Editing a minibinder against a DUF4258 domain-containing protein

The target was a DUF4258 domain-containing protein from Deinococcus.

Target sequence: MTGGFDFTTEEVQQWEIDAIWQAIDESTLRFSLHAASELSLDALTTEDVLDAISLYDEVSKDLPDNDLGRAAGINFDRHLETVTIRAKVGWNRNGYYIVITVMSN

Starting binder, the first template: QYLTKPEVEKMPKEEAARLFRPARSYRNAYVVRAPYRSLREAKAMSDLLRERLDVRGGALGRDRGVLRYVTDSEEDARRVAAALEEIRRELQ

This is the structural model for those sequences.
């Protein structure tokens, strides 16, 4: 349990969500530079992303995949009137959760 | 769609705050606020509200320990306020 996620299953566990929510409550959830640039381009705020994570409609887990180069993490999807916001939260080896991707569609 | 490196720790805190400015202020809008004690409670309130009133989650937000709903309809605001008050009592 020390790596931030349980990679033995594709099912998102409640403790994983709770850990990310604790990071929100403690103001220790970080944003990557890539995610920050995505927010600026889409005119989204960090509050929009935090709301997507806390009031999500769907969650899914991306397991590590060396062949695809896919970063592991949990996707939080929130359906707004005209778009869906997806925030992907990863785990940095320095010991913190981090938003690594933000998309709106 | 795949990220190779997160770099958040390199961004100065004040620069990040400027990039993530708050949404514009609402003019002639109604705001319904309901306090919550935890994010688990906020999620439960949101889920119940959306189930009972078929409200889109996109109209809901959070602000300083408060679930917030914004609408341009007074009738809509009154419906949501009443539902949230009932839901909060149930979750006590």
């Amino acid at each position: 349990m020390t790596g931030g996620f349980d990679f033995t299953t594709e099912e998102v566990q409640q403790w994983e969500i709770d850990a990310i929510w604790q990071a929100i409550d403690e103001s220790t959830l970080r944003f990557s530079l890539h995610a920050a640039s995505e927010l600026s381009l889409d005119a989204l705020t960090t509050e929009d992303v935090l709301d997507a994570i806390s009031l999500y409609d769907e969650v899914s887990k991306d397991l590590p995949d060396n062949d695809l180069g896919r970063a592991a993490g949990i996707n939080f999807d929130r359906h707004l009137e005209t778009v869906t916001i997806r925030a992907k939260v990863g785990w940095n080896r320095n010991g913190y959760y981090i938003v690594i991707t933000v998309m709106s569609n | 769609q795949y990220l190779t490196k997160p770099e958040v720790e390199k961004m100065p805190k004040e620069e990040a705050a400027r990039l993530f400015r708050p949404a514009r202020s609402y003019r002639n809008a109604y705001v319904v606020r309901a306090p919550y004690r935890s994010l688990r409670e906020a999620k439960a309130m949101s889920d119940l509200l959306r189930e009972r009133l078929d409200v889109r989650g996109g109209a809901l937000g959070r602000d300083r320990g408060v679930l917030r709903y914004v609408t341009d309809s007074e009738e809509d605001a009154r419906r949501v306020a009443a539902a949230l008050e009932e839901i909060r009592r149930e979750l006590q």

All structures and outcomes here came from computation, not from experiment.

1. With tryptophan in place of Val8 and leucine in place of Ser46, the binder was predicted to end up far weaker. Val8 had rested against target Phe31, and Ser46 had grazed target Leu55. The candidate could not be placed reliably on the target, perhaps because of the added bulk at either position.

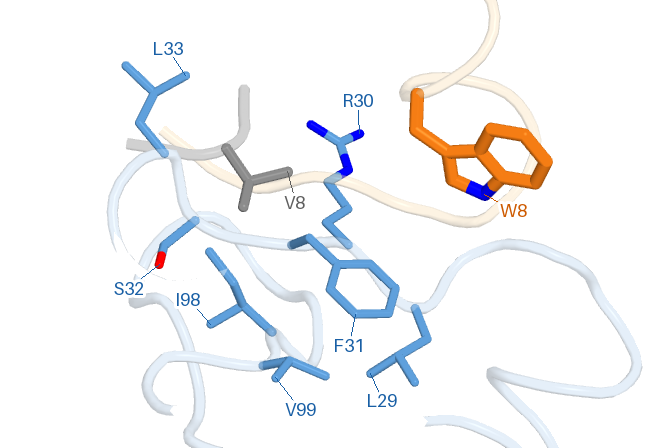
Tryptophan (orange) in place of Val8 (gray), overlaid on the earlier pose near target Phe31 and Leu33 (blue). Only one of the repeated predictions is pictured each time, with dashes for its possible hydrogen bonds; the text follows the consensus of the predictions, so the two can differ.

2. When leucine in place of Val8 and alanine in place of Gly58 were modelled, the candidate came out about level with the template. The binder shifted, losing its contact with target Phe31, while Ala58 settled against target Leu80 and Glu81. Loss and gain may have cancelled, and neither edit was kept.

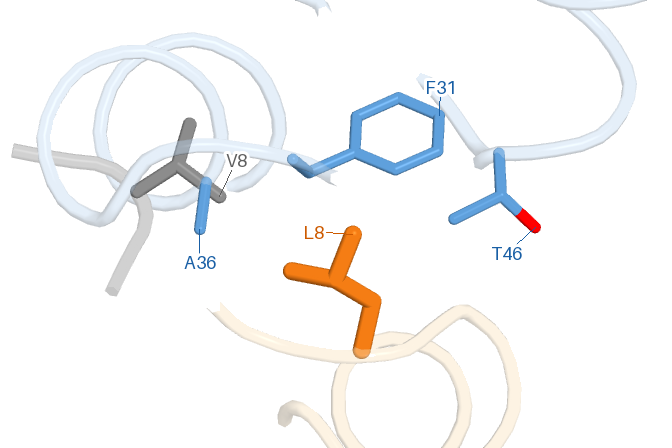
Leucine in place of Val8 near target Phe31 and Ala36, with the old binder overlaid on the new pose.

3. Against this target, the candidate with alanine in place of Glu9, proline in place of Ser46 and lysine in place of Arg62 was predicted to bind far worse. No dependable pose emerged. Arg62 had formed a salt bridge with target Asp51 and a hydrogen bond with target Ser54, which lysine might not reproduce. Proline may also have disrupted the binder's third helix.

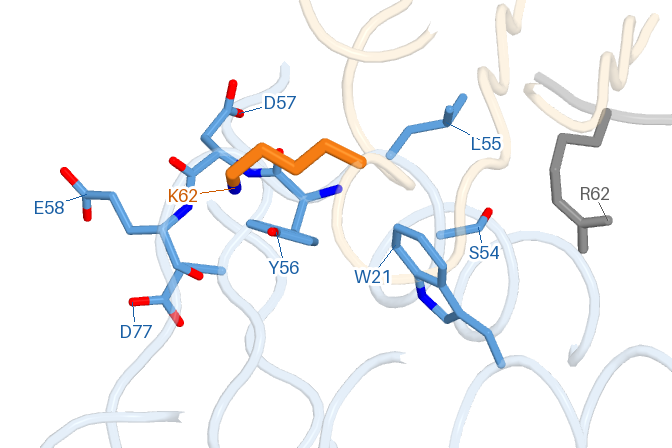
Lysine in place of Arg62, overlaid on the earlier pose near target Ser54 and Leu55.

4. Methionine in place of Leu39 and methionine in place of Ser46 made what was expected to be a poorer binder than the template. Leu39 had packed against target Trp21 and Ser54. With these long, flexible side chains the binder's placement became uncertain, and neither edit could be singled out.

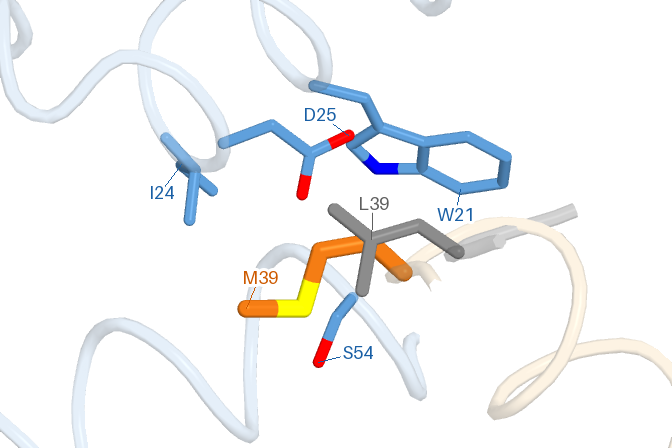
Methionine in place of Leu39, beside target Trp21, Ile24, Asp25 and Ser54.

5. With lysine in place of Gly58 and phenylalanine in place of Leu60, the binder's predicted hold loosened. Both positions lay on the third strand, where the Leu60 backbone had hydrogen-bonded to target Arg78. A positive lysine near that arginine may have been unwelcome, but there was no trustworthy pose to confirm it.

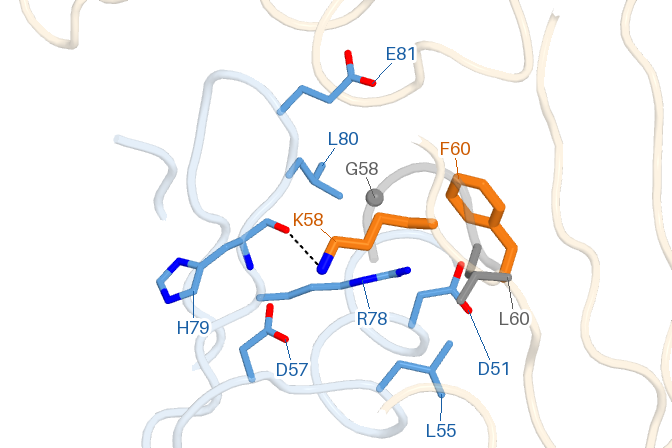
Lysine in place of Gly58 and phenylalanine in place of Leu60, near target Leu55, Arg78 and Leu80.

6. The computed effect of histidine in place of Glu7, phenylalanine in place of Leu19 and tyrosine in place of Leu60 was roughly neutral. Positions 7 and 19 made no lasting contact before or after, and Tyr60 kept the backbone bond to target Arg78. The binder shifted and shed contacts, including Val8 on target Phe31, at no evident net cost.

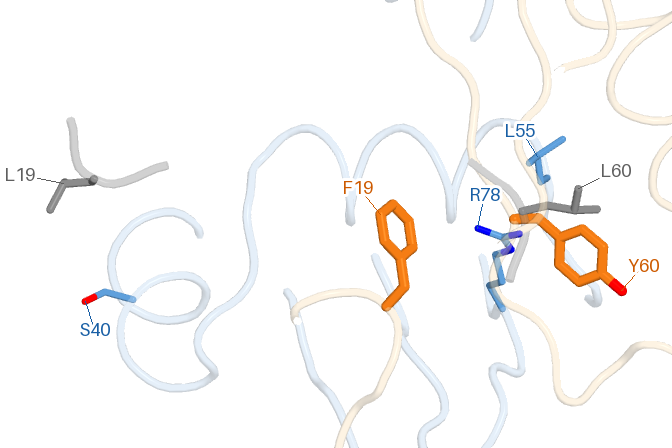
Tyrosine in place of Leu60 and phenylalanine in place of Leu19, with target Ser40, Leu55 and Arg78.

7. Given alanine in place of Val8, histidine in place of Leu39 and tyrosine in place of Leu60, the binder was predicted to end up weaker. Its position on the target was unresolved. Tyrosine had just been tolerated, so suspicion fell more on the other edits, particularly a polar histidine where leucine had met target Trp21.

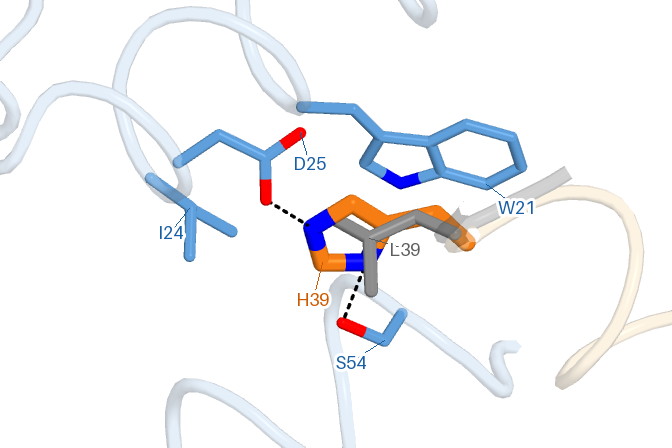
Histidine in place of Leu39, beside target Trp21, Ile24, Asp25 and Ser54.

8. When isoleucine in place of Arg21, valine in place of Leu39 and alanine in place of Gly61 were modelled, the candidate came out far ahead. In a shifted pose, Val39 kept target Trp21 and Ser54, added Ile24 and Asp25, and made a backbone hydrogen bond to Asp25. Binder Arg40 also reached target Trp21. The shorter valine plausibly let the helix sit closer, while Ile21 and Ala61 made little or no contact, though no edit was isolated. This became the template.

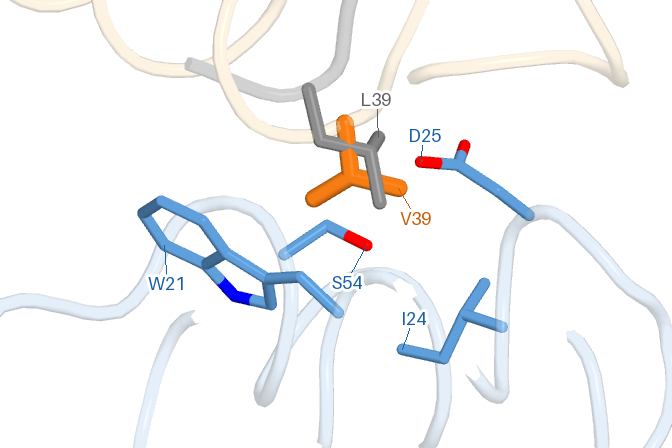
Valine in place of Leu39, beside target Trp21, Ile24, Asp25 and Ser54.

9. Against the target, the candidate with leucine in place of Ala61 and methionine in place of Arg62 was predicted to bind worse than the template. The pose moved, and Leu61 only brushed target Asp51. Met62 lay against target Ser54 and Leu55 but, being uncharged, lost arginine's salt bridge to Asp51, a likely source of the decline.

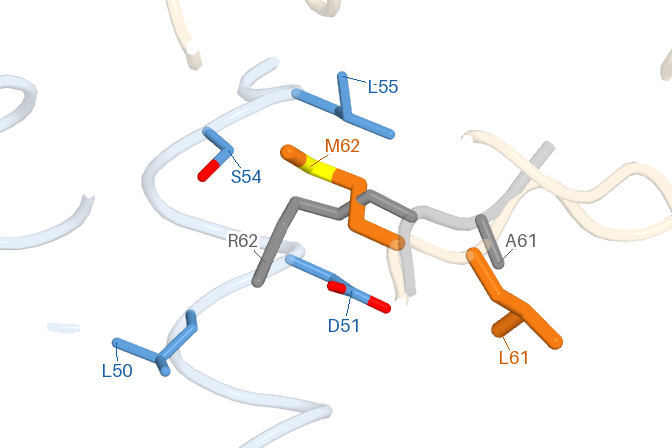
Leucine in place of Ala61 and methionine in place of Arg62, near target Asp51, Ser54 and Leu55.

10. Valine in place of Pro6 and aspartate in place of Pro22 gave what was expected to be a better binder. Binder Arg62 gained packing against target Ser54 and Leu55, but the edited residues' contacts did not explain the result: Val6 had no stable partner, and Asp22 sat near the like-charged target Glu81. Removing a proline may have eased the second helix. Both edits were carried forward.

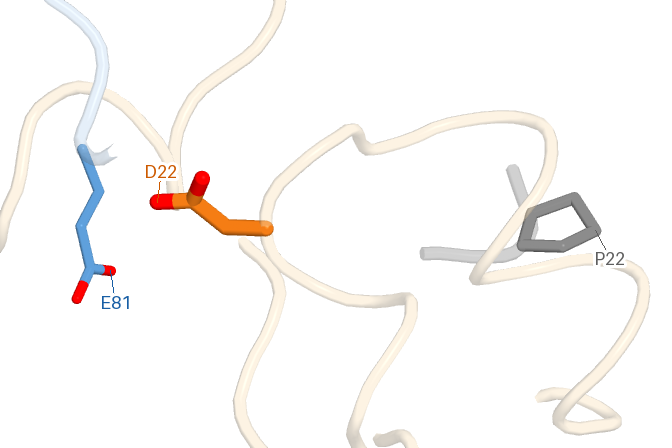
Aspartate in place of Pro22 near target Glu81, with the old binder overlaid on the new pose.

11. With glutamate in place of Asp22 and glutamate in place of Ala42, the predicted hold loosened sharply. No convincing pose remained. Position 22 stayed negative, while position 42, which had lightly touched target Leu55, acquired a charge that probably suited that hydrophobic neighbor poorly.

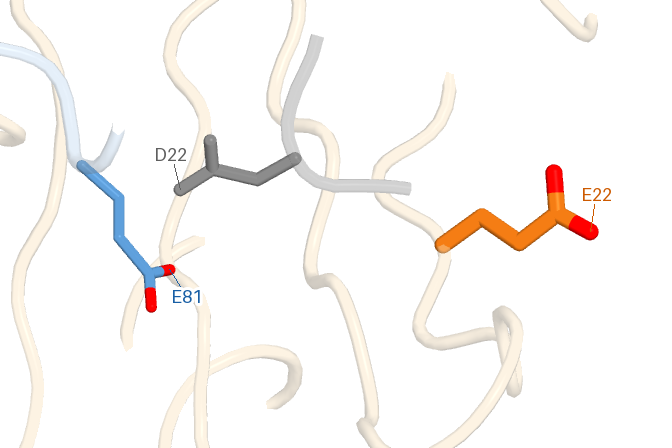
Glutamate in place of Asp22, overlaid on the earlier pose near target Glu81.

12. The computed effect of isoleucine in place of Asp22, aspartate in place of Arg40 and tyrosine in place of Arg56 was strongly detrimental. The binder found no clear placement. Its Arg40 had paired with target Asp18, and its Arg56 with target Glu81. Both positive charges were gone, and Asp40 may have repelled Asp18.

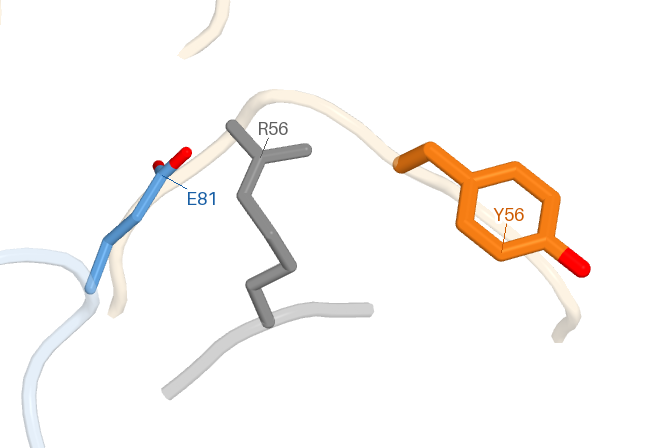
Tyrosine in place of Arg56, overlaid on the earlier pose near target Glu81.

13. With asparagine in place of Ser38, aspartate in place of Arg56 and lysine in place of Ala61, the candidate was predicted to bind much like the template. Position 38 still only skimmed target Asp25. Asp56 lost the salt bridge to target Glu81, while Lys61 formed one with target Asp48, possibly an even trade. The template stayed unchanged.

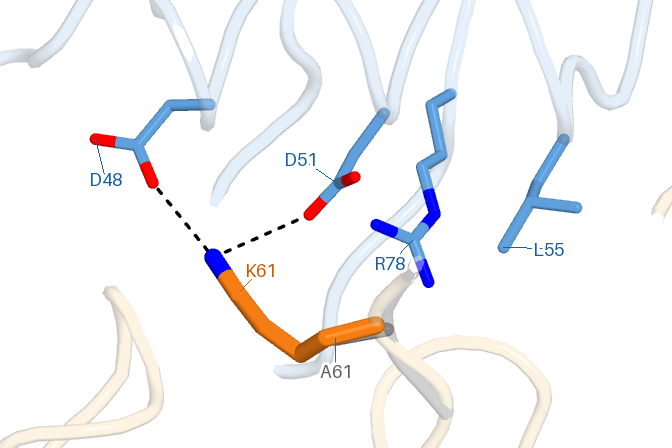
Lysine in place of Ala61, near target Asp48, Asp51, Leu55 and Arg78.

14. When lysine in place of Arg50 and aspartate in place of Arg56 were modelled, the candidate came out behind. Lys50 preserved the salt bridge to target Asp57, but Asp56 again gave up target Glu81, now without a new bridge to compensate. That could explain the decline, though lysine may also have been an imperfect substitute.

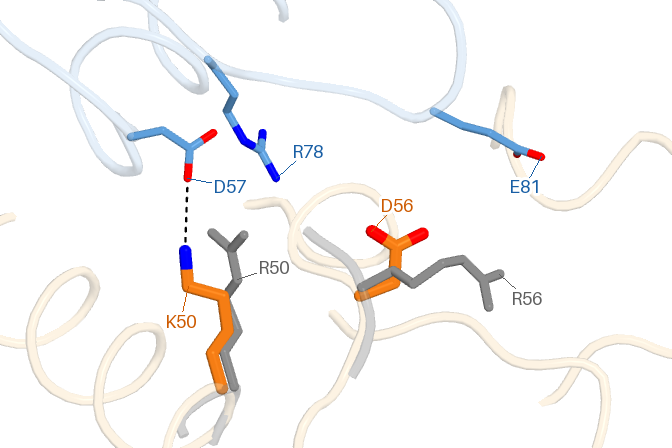
Lysine in place of Arg50 and aspartate in place of Arg56, with target Asp57, Arg78 and Glu81.

15. Against the target, the candidate with leucine in place of Ala42, asparagine in place of Arg50 and methionine in place of Leu60 was predicted to bind worse. Leu42 pressed against target Leu55, and Met60 retained the backbone bond to target Arg78. Neutral Asn50, however, lost the bridge to target Asp57, which may have outweighed the new packing.

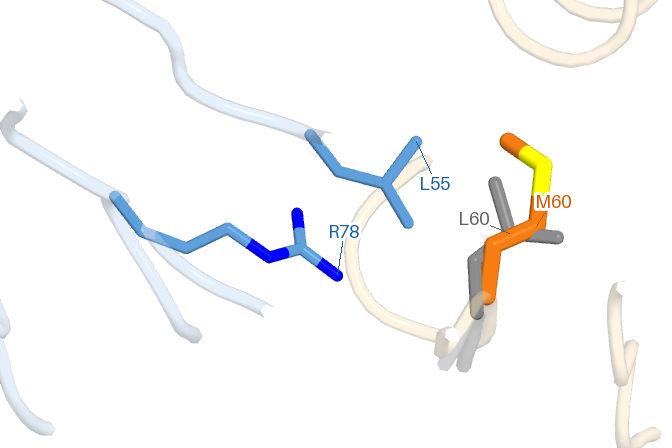
Methionine in place of Leu60, near target Leu55 and Arg78.

16. Glycine in place of Ala42 and glutamate in place of Arg62 made what was expected to be a far poorer binder. It had no reliable pose. Arg62 had bridged to target Glu47 and bonded through its backbone to target Asp51, so glutamate probably faced repulsion there. Glycine may also have destabilized the third helix.

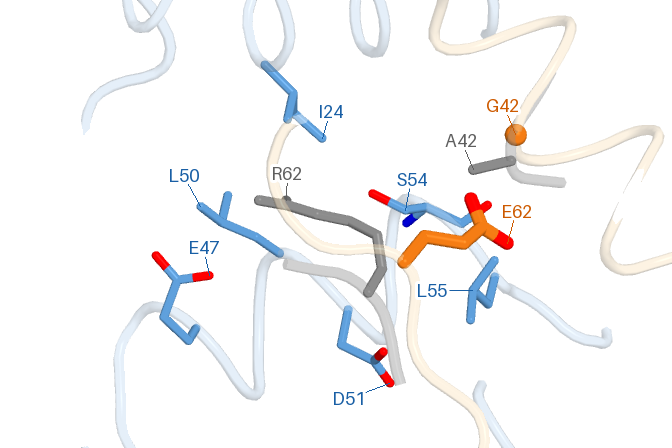
Glycine in place of Ala42 and glutamate in place of Arg62, overlaid on the earlier pose near target Glu47, Asp51 and Leu55.

17. With leucine in place of Ala42 and tyrosine in place of Leu60, the predicted hold tightened. Leu42 again met target Leu55, this time with binder Arg50 intact. Tyr60 lost the backbone bond to target Arg78 and made only glancing contacts, but binder Ile21 and Asp22 reached target Leu80, and Asp22 hydrogen-bonded to the backbone of target Glu81. The added packing probably helped, and this became the template.

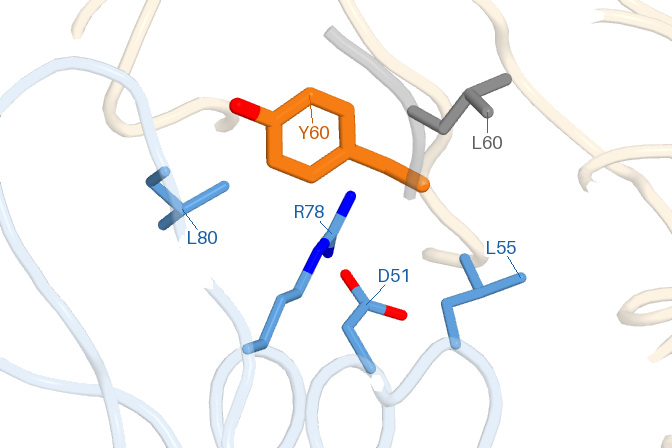
Tyrosine in place of Leu60 near target Asp51, Leu55, Arg78 and Leu80, with the old binder overlaid on the new pose.

18. The computed effect of leucine in place of Arg24 and lysine in place of Val39 was strongly detrimental. Leu24 lost a faint contact with target Ala43. Lys39 gained a salt bridge to target Asp25 but lost the backbone bond to it, and the shifted binder gave up Ile21's packing against target Leu80. The long lysine may have undone valine's close fit.

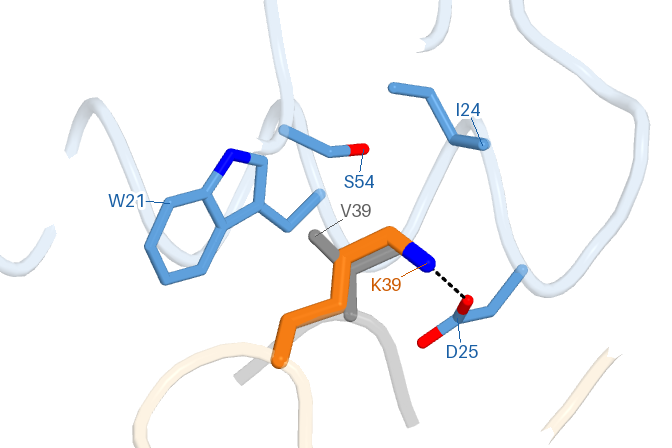
Lysine in place of Val39, beside target Trp21, Ile24, Asp25 and Ser54.

The best design was candidate 17, with a confidently modelled interface and far better predicted binding than the start. It carried the new residues Val6, Ile21, Asp22, Val39, Leu42, Tyr60 and Ala61.

Final sequence: QYLTKVEVEKMPKEEAARLFIDARSYRNAYVVRAPYRSVRELKAMSDLLRERLDVRGGAYARDRGVLRYVTDSEEDARRVAAALEEIRRELQ

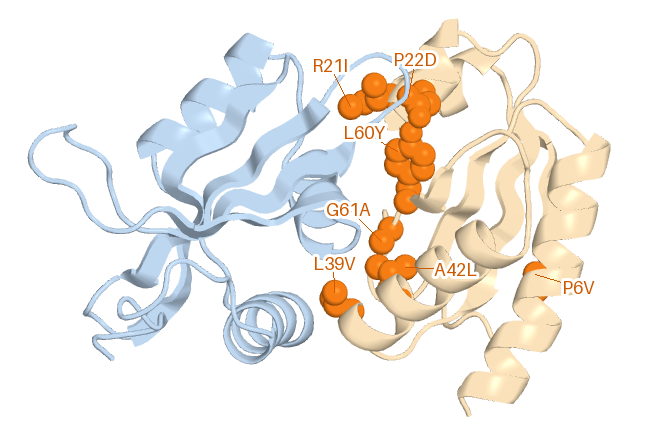
The final complex, with the target pale blue, the binder pale orange and side chains that differ from the start as orange spheres.

So what did this target want? The predictions favored a third helix seated on target Trp21 and Leu55, with compact, hydrophobic valine at binder position 39, leucine at 42, and Lys43 lying across both target residues. Around that patch they favored positive side chains: binder Arg40 facing target Asp18, Arg50 facing Asp57, and Arg62 among Glu47, Asp48 and Asp51. Backbone hydrogen bonds from binder Val39, Ala59 and Ala61 completed the interface, along with Ile21 and Asp22 against target Leu80. Contact with target Phe31 appeared dispensable.

The predictions disfavored candidates with long or polar residues at binder position 39, glycine or glutamate at 42, larger residues or proline at 46, or replacements for the arginines at 40, 50 and 62, especially acidic ones. Because the edits always came in groups, each of these preferences remained an inference.